The target is a RinA-family phage transcriptional regulator from Eremococcus coleocola, possibly just one domain of the full protein.

Target sequence: MDKDTKRRMEDRFRGYPNYLKEIQYRKWDLEHKQADFNAGIKSIGRTSNPQESLVIKWESDPYIANRRLWIKSIDEVLAELDDKQREIVKEYYFEDCYTYTELAKKYSDSKEKEERISHMTVYRICTRACNLLAEKIGEII

The site is mostly helical. It combines aromatic side chains (Y25, W28, Y63) with basic ones (R7, R14, K21, R67) and acidic ones (D11, E22, D29), and a loop adds D96 and C97. The binder is a 70-residue minibinder with two helices joined by a loop.

Starting binder sequence: MLEDLSAEELEAASFAFQYGFFKTVLLPVSEAENGLSKLSLAERRKFNAKIKAHDKVVAEFQRLIEEAKQ

Here is the predicted structure of the unmutated complex.
Amino acid sequence: MDKDTKRRMEDRFRGYPNYLKEIQYRKWDLEHKQADFNAGIKSIGRTSNPQESLVIKWESDPYIANRRLWIKSIDEVLAELDDKQREIVKEYYFEDCYTYTELAKKYSDSKEKEERISHMTVYRICTRACNLLAEKIGEII
Amino acid sequence: MLEDLSAEELEAASFAFQYGFFKTVLLPVSEAENGLSKLSLAERRKFNAKIKAHDKVVAEFQRLIEEAKQ
Repeated sequence: MDKDTKRRMEDRFRGYPNYLKEIQYRKWDLEHKQADFNAGIKSIGRTSNPQESLVIKWESDPYIANRRLWIKSIDEVLAELDDKQREIVKEYYFEDCYTYTELAKKYSDSKEKEERISHMTVYRICTRACNLLAEKIGEII
Repeated sequence: MLEDLSAEELEAASFAFQYGFFKTVLLPVSEAENGLSKLSLAERRKFNAKIKAHDKVVAEFQRLIEEAKQ
């Protein structure tokens, strides 16, 4: 997996906690723009139900569509990880306030000596999660 | 104060707060090339702190709305 692909997967993991609210907020934005009076704009051949028009707009919006895909794909990656890996990914990407070294120490401080991990283990777990996400989204094979 | 508002007034205030946050905080980051990737760790911490503060205010609005309906 190349460096740019990994950065995109990391962005998607880091954004995950916000995607549902972003989808909701984007739906409101599209509703607001639909209702906004912008004189002279005409829907040629339209006789449709306004509610159906909004649903079509939401379903075709790339911002919403991408976030729905990313949520689904991230949920699938999290489901495939074991409990340790999932905890690390959530702490590193969703909390997003630690370096690899800081997280390794935080995780290890609460564990028996045999369960302690290095920053390289955190790195490898996060890299595996990114590889899985890239596969599910279809950016790698 | 906010406790004196009706459920409908609180819902309108919550919507205005959330919509403003989307337009001024979330959407600009989403539209920037490489979005979150261009931020340093310190910048991401500030961004995440804004999100946490936003979520707290939204949760408080929801609590007040539910109380106003009962």

All structures and binding outcomes here come from computation, and none has been measured. Each candidate carries substitutions in the binder and is compared with the baseline, the best design up to that point.

## Candidate 1

Problem: Binder F22, in helix 1, lies against target Y25, R26, D29 and Y63, while loop residue S37 hydrogen-bonds to target D11. Is F22A/S37Q predicted to bind worse than the baseline?

Solution: Yes, worse. Q37 keeps a backbone bond to target D11 and gains a hydrogen bond to R7, but A22 reaches only target Y25. Losing the broad aromatic ring probably outweighs the loop's gain.

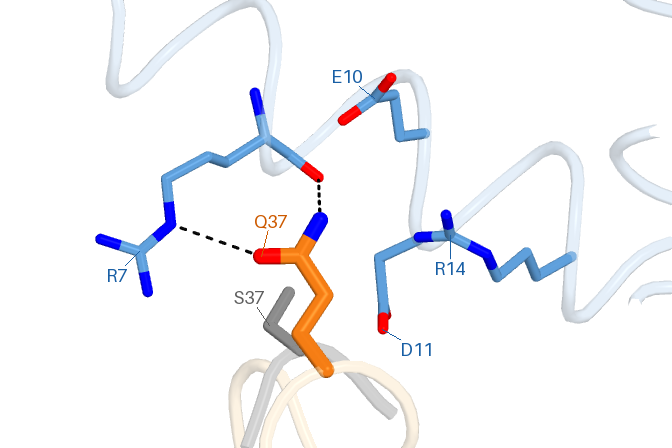
S37Q beside target R7, E10, D11 and R14, with the old side chain gray, the new one orange and target residues blue. Throughout, dashed lines are the polar contacts of just the one model drawn; the text follows the consensus of the predictions, so the two can differ.

## Candidate 2

Problem: In helix 2, binder R44 rests near target R14 and forms a salt bridge with D96, and binder H54 hydrogen-bonds to target Y25. Does R44Y/H54Y outperform the baseline in predicted binding?

Solution: No, it underperforms. Y54 keeps its hydrogen bond and Y44 touches target R14 and C97, but the salt bridge goes and binder F22 loses much of its packing. Either loss could be responsible.

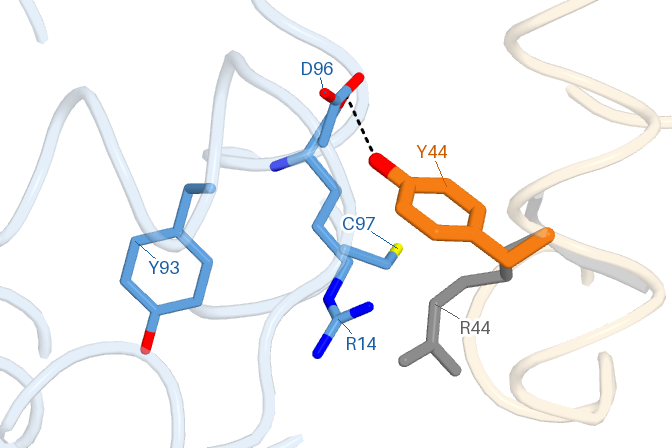
R44Y with target R14, Y93, D96 and C97.

## Candidate 3

Problem: Binder R44 and D55, both in helix 2, form salt bridges with target D96 and K21, respectively. Would discarding R44Q/D55S mean missing a better predicted binder?

Solution: No, predicted binding declines steeply, and the binder cannot be placed reliably. Neutral side chains can form neither ion pair, which likely explains the decline, though their shares cannot be separated.

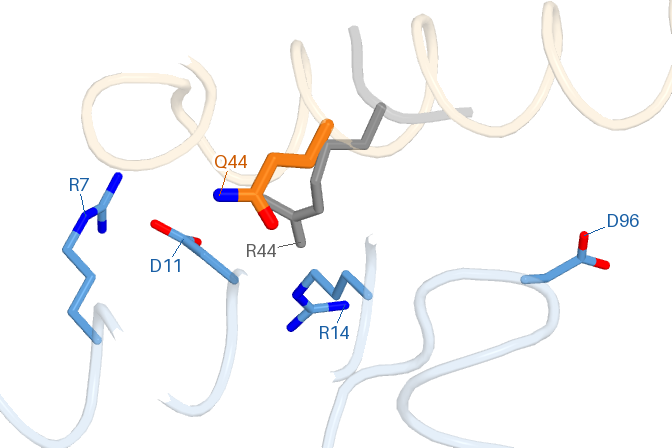
R44Q with target R7, D11, R14 and D96.

## Candidate 4

Problem: Binder L27, in helix 1, grazes target Y63, and binder D55 pairs with target K21. Is L27R/D55I deleterious to predicted binding?

Solution: Yes, severely, and no dependable pose emerges. Isoleucine cannot balance the lysine's charge, and the added arginine may be unwelcome on a site with many basic residues.

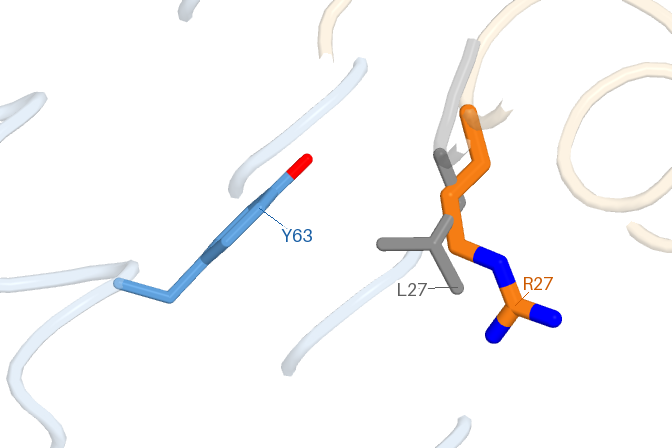
L27R beside target Y63.

## Candidate 5

Problem: Binder L26, in helix 1, sits against target K21 and Y25. Binder R45, in helix 2, bonds to the backbone of target C97 and pairs with E102. What happens to predicted binding with L26E/R45E?

Solution: It falls sharply, leaving the pose uncertain. Both changes are plausible causes: one puts charge into a nonpolar contact, and the other sets an acid opposite an acid.

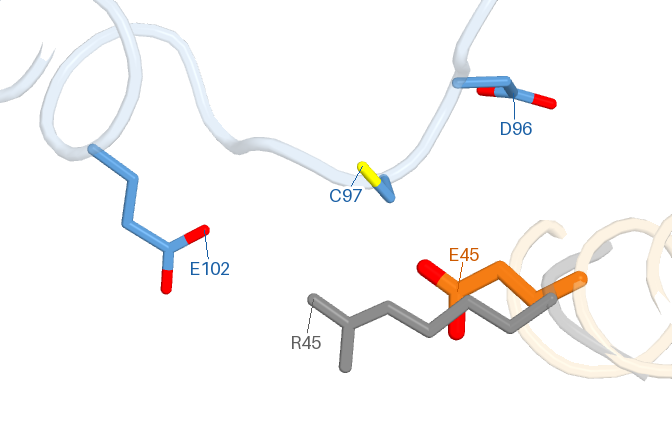
R45E with target D96, C97 and E102.

## Candidate 6

Problem: Binder N34, in the loop, brushes target D11, and binder I51, in helix 2, rests on target N18. How does N34D/I51V compare with the baseline?

Solution: It is predicted to bind better and becomes the baseline. D34 forms a salt bridge with target R7, while the smaller V51 only skims target N18 and K21. The new charge pair is the likelier benefit, although neither substitution is tested alone.

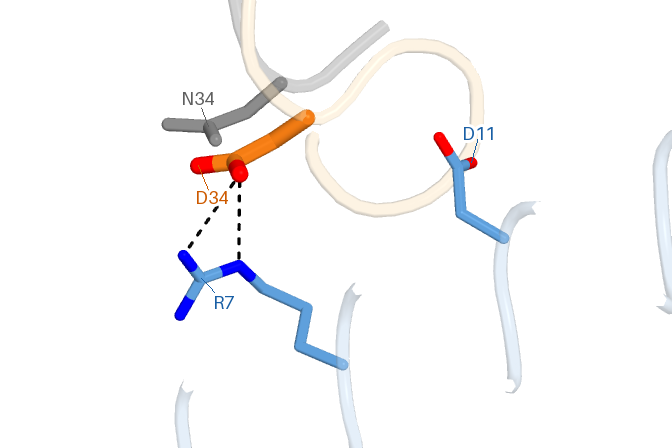
N34D with target R7 and D11.

## Candidate 7

Problem: Binder F22 spans target Y25, R26, D29 and Y63, while binder N48, in helix 2, has marginal contact with target E95 and D96. Is F22H/N48Q expected to bind worse than the baseline?

Solution: Yes, worse. H22 keeps target Y25 and hydrogen-bonds to D29 but loses R26 and Y63; Q48 settles against target D96. As with alanine, a smaller side chain at binder position 22 seems to leave useful surface uncovered.

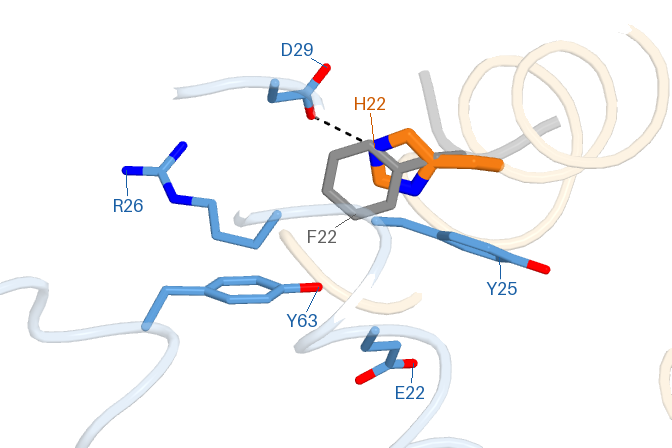
F22H with target E22, Y25, R26, D29 and Y63.

## Candidate 8

Problem: Binder F15, in helix 1, leans on target W28, and binder D55 pairs with target K21. Is it fair to say that F15L/D55E beats the baseline in predicted binding?

Solution: No, it falls far short. L15 still meets target W28 and E55 still pairs with K21, so the contacts do not explain the drop. Ring size or acid length may matter.

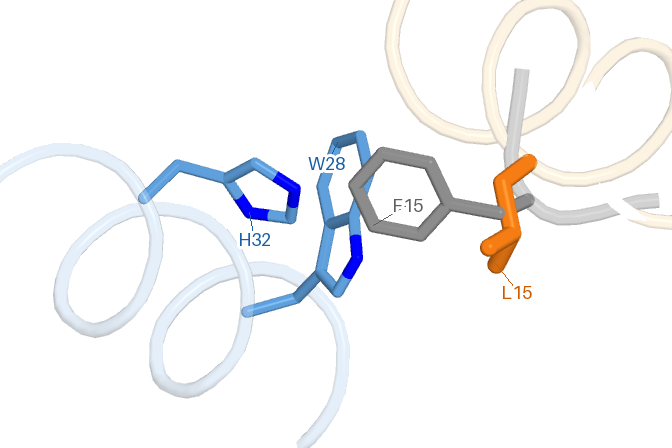
F15L with target W28 and H32.

## Candidate 9

Problem: Binder S30, in helix 1, hydrogen-bonds to target Y63, and binder D34 pairs with target R7. Would setting S30Y/D34N aside sacrifice a better predicted binder?

Solution: No, predicted binding is far weaker. Y30 lies against target Y63 and R67 without the hydrogen bond, and N34 loses the salt bridge. Extra bulk apparently cannot replace these polar links.

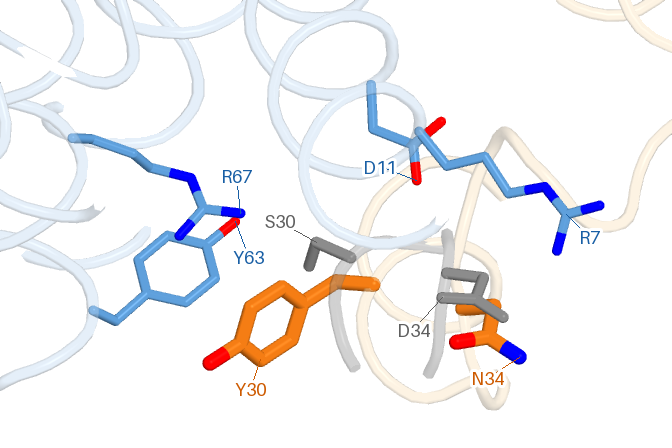
S30Y and D34N with target R7, D11, Y63 and R67.

## Candidate 10

Problem: Binder L26 contacts target K21 and Y25, and binder H54 both touches and hydrogen-bonds to that same tyrosine. Does L26E/H54I harm predicted binding?

Solution: Yes, greatly, and the model finds no convincing placement. Isoleucine cannot supply the hydrogen bond, and glutamate probably suits the tyrosine's ring poorly.

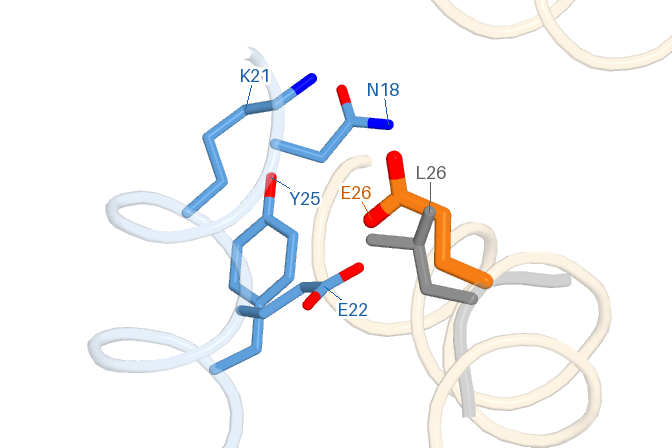
L26E with target N18, K21, E22 and Y25.

## Candidate 11

Problem: Binder L26 rests on target K21 and Y25, while binder L41, in helix 2, just reaches target D96, C97 and T99. What does L26E/L41I do to predicted binding?

Solution: It drops steeply, again without a trustworthy pose. L26E has now fared this way with three different partners, here a conservative one, making it the likely cause. Burying an acid near target E22 could be costly.

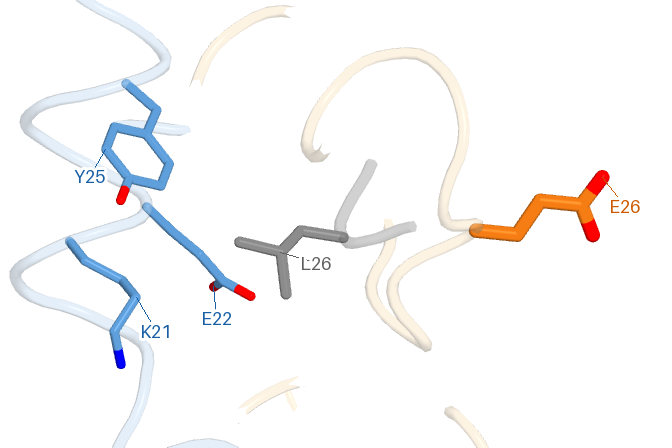
L26E, laid onto the earlier design's pose, with target K21, E22 and Y25.

## Candidate 12

Problem: Binder L26 sits on target K21 and Y25, and binder V58, in helix 2, lightly touches that tyrosine. Evaluate L26M/V58L against the baseline.

Solution: It probably underperforms. M26 extends its contacts to target N18 and E22, while L58 stays peripheral. The wider contact leaves the decline unexplained, though flexible methionine may fit less snugly than leucine.

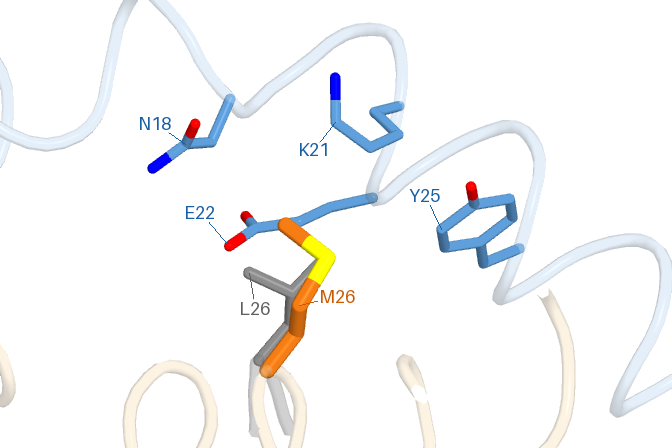
L26M with target N18, K21, E22 and Y25.

## Candidate 13

Problem: Binder D34 and D55 pair with target R7 and K21, respectively. Is D34N/D55Y a worse predicted binder than the baseline?

Solution: Yes, far worse. Y55 touches target K21 and hydrogen-bonds to N18, but both salt bridges vanish, along with helix 1's hydrogen bonds to target Y25 and Y63. Neutral replacements seem to serve these basic residues poorly.

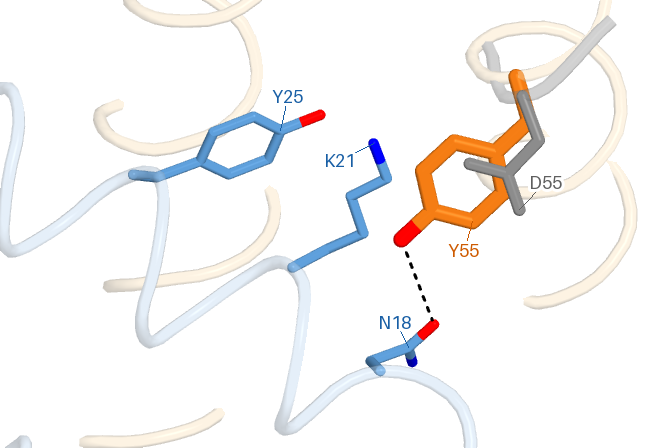
D55Y with target N18, K21 and Y25.

## Candidate 14

Problem: In helix 1, binder Q18 contacts target W28 and hydrogen-bonds to Y25, while binder Y19 hydrogen-bonds to target D29. Does Q18R/Y19T surpass the baseline in predicted binding?

Solution: No, it is about on par, and the baseline stands. Both hydrogen bonds go, but R18 still covers target Y25 and W28, T19 meets W28, and binder S30 gains a bond to target R67. Retained packing may be enough here.

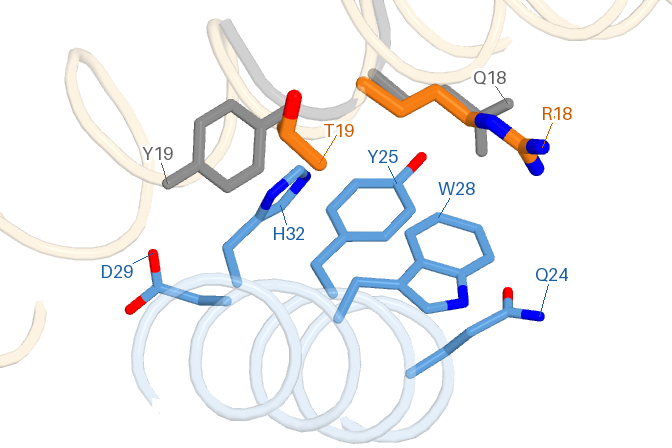
Q18R and Y19T with target Q24, Y25, W28, D29 and H32.

## Candidate 15

Problem: Binder F15 contacts target W28. Binder L36, in the loop, touches target R14 and bonds through its backbone to D11. Would leaving out F15L/L36I mean overlooking a better predicted binder?

Solution: No, it is expected to bind about the same and is not carried forward. Both replacements preserve those contacts. Since F15L is tolerated here, D55E becomes the likelier cause of the drop in candidate 8.

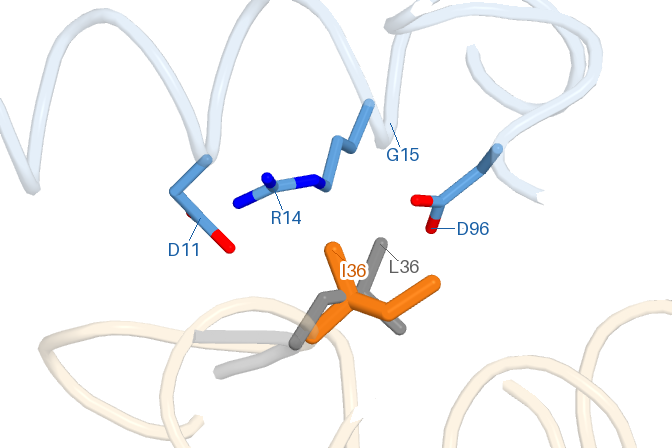
L36I with target D11, R14, G15 and D96.

## Candidate 16

Problem: Binder K46 and A68, both in helix 2, make no lasting contact with the target. Is K46E/A68K detrimental to predicted binding?

Solution: No, it is advantageous and becomes the baseline. Neither new residue engages the target, although binder S30 gains a backbone hydrogen bond to target R67. That bond also appears in weaker candidates, so the contacts leave the gain unexplained. Helix stability or charge distribution might contribute.

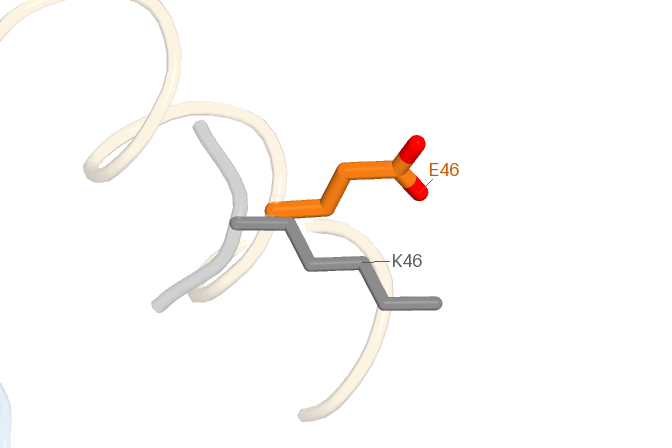
K46E, with no target residue near enough to draw.

## Candidate 17

Problem: Binder F22 covers target Y25, R26, D29 and Y63, and binder L26 adjoins target K21 and Y25. How does predicted binding respond to F22D/L26W?

Solution: It goes down sharply, and no pose is well supported. Aspartate trades a ring for negative charge near target D29, while tryptophan may be too large for the leucine's space.

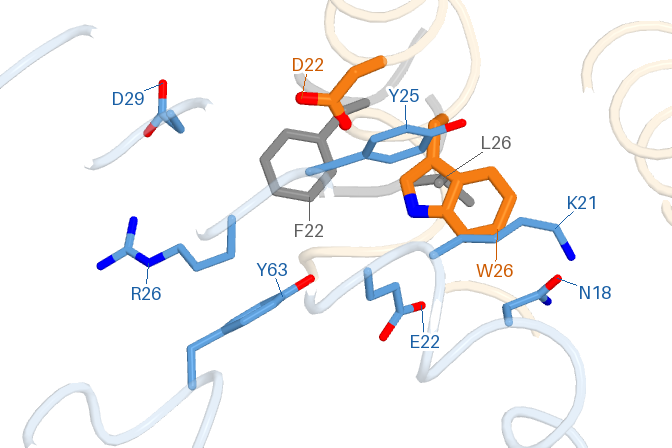
L26W and F22D with target N18, K21, E22, Y25, R26, D29 and Y63.

## Candidate 18

Problem: Binder M1, at the N-terminus, has no persistent target contact, and binder F47, in helix 2, grazes target N18. Assess M1G/F47Y against the baseline.

Solution: It probably matches the baseline, which is retained. G1 stays uninvolved and Y47 only brushes target N18 and E22, suggesting that both positions contribute little.

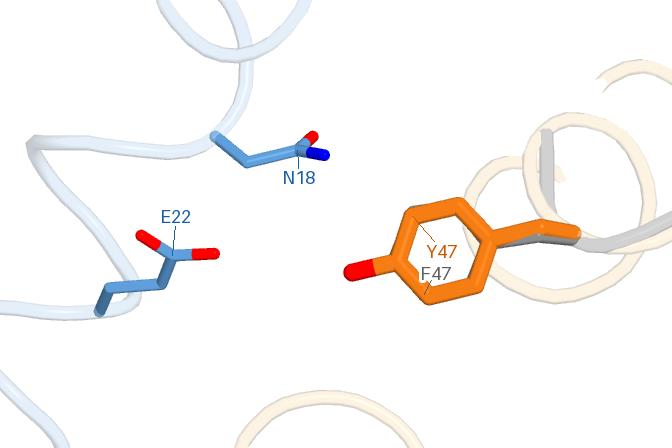
F47Y with target N18 and E22.

## What the predictions favor

The best design is candidate 16, which carries N34D/K46E/I51V/A68K. It is predicted to bind far better than the start, with a confidently modelled interface.

Final binder sequence: MLEDLSAEELEAASFAFQYGFFKTVLLPVSEAEDGLSKLSLAERREFNAKVKAHDKVVAEFQRLIEEKKQ

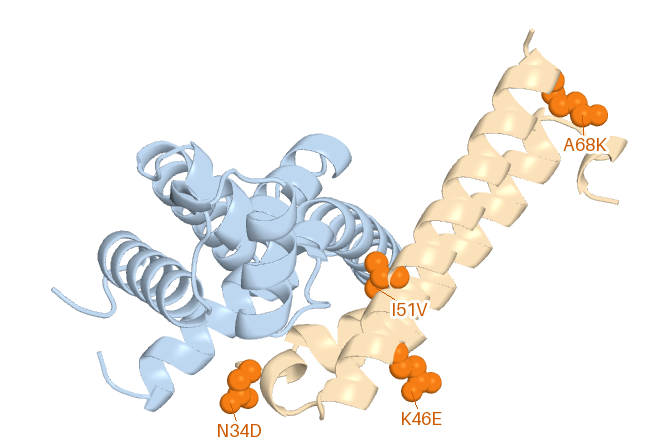
The whole final complex, with the target pale blue, the binder pale orange and side chains that differ from the start as orange spheres.

Because substitutions come in pairs, lessons about single positions are inferences. The predictions favor a hydrophobic center around target Y25, with a broad ring at binder F22 and a moderately sized aliphatic side chain at L26. Binder H54 adds a hydrogen bond to that tyrosine, and the small, polar S30 bonds to target Y63.

Around this center, they favor complementary charges: binder D55 opposite target K21, binder R44 opposite target D96, and binder D34 near target R7, though that last pair shows packing without a salt bridge in the final model. Binder L36 and S37 hold the loop against target D11. Binder positions 15, 18, 19, 36 and 47 accept the alternatives tried.

The changes to avoid in the binder are shrinking F22, putting an acid at 22 or 26, adding bulk at 26 or 30, and removing the charges at 34, 44 or 55. At position 55 the predictions favor aspartate itself, even over glutamate.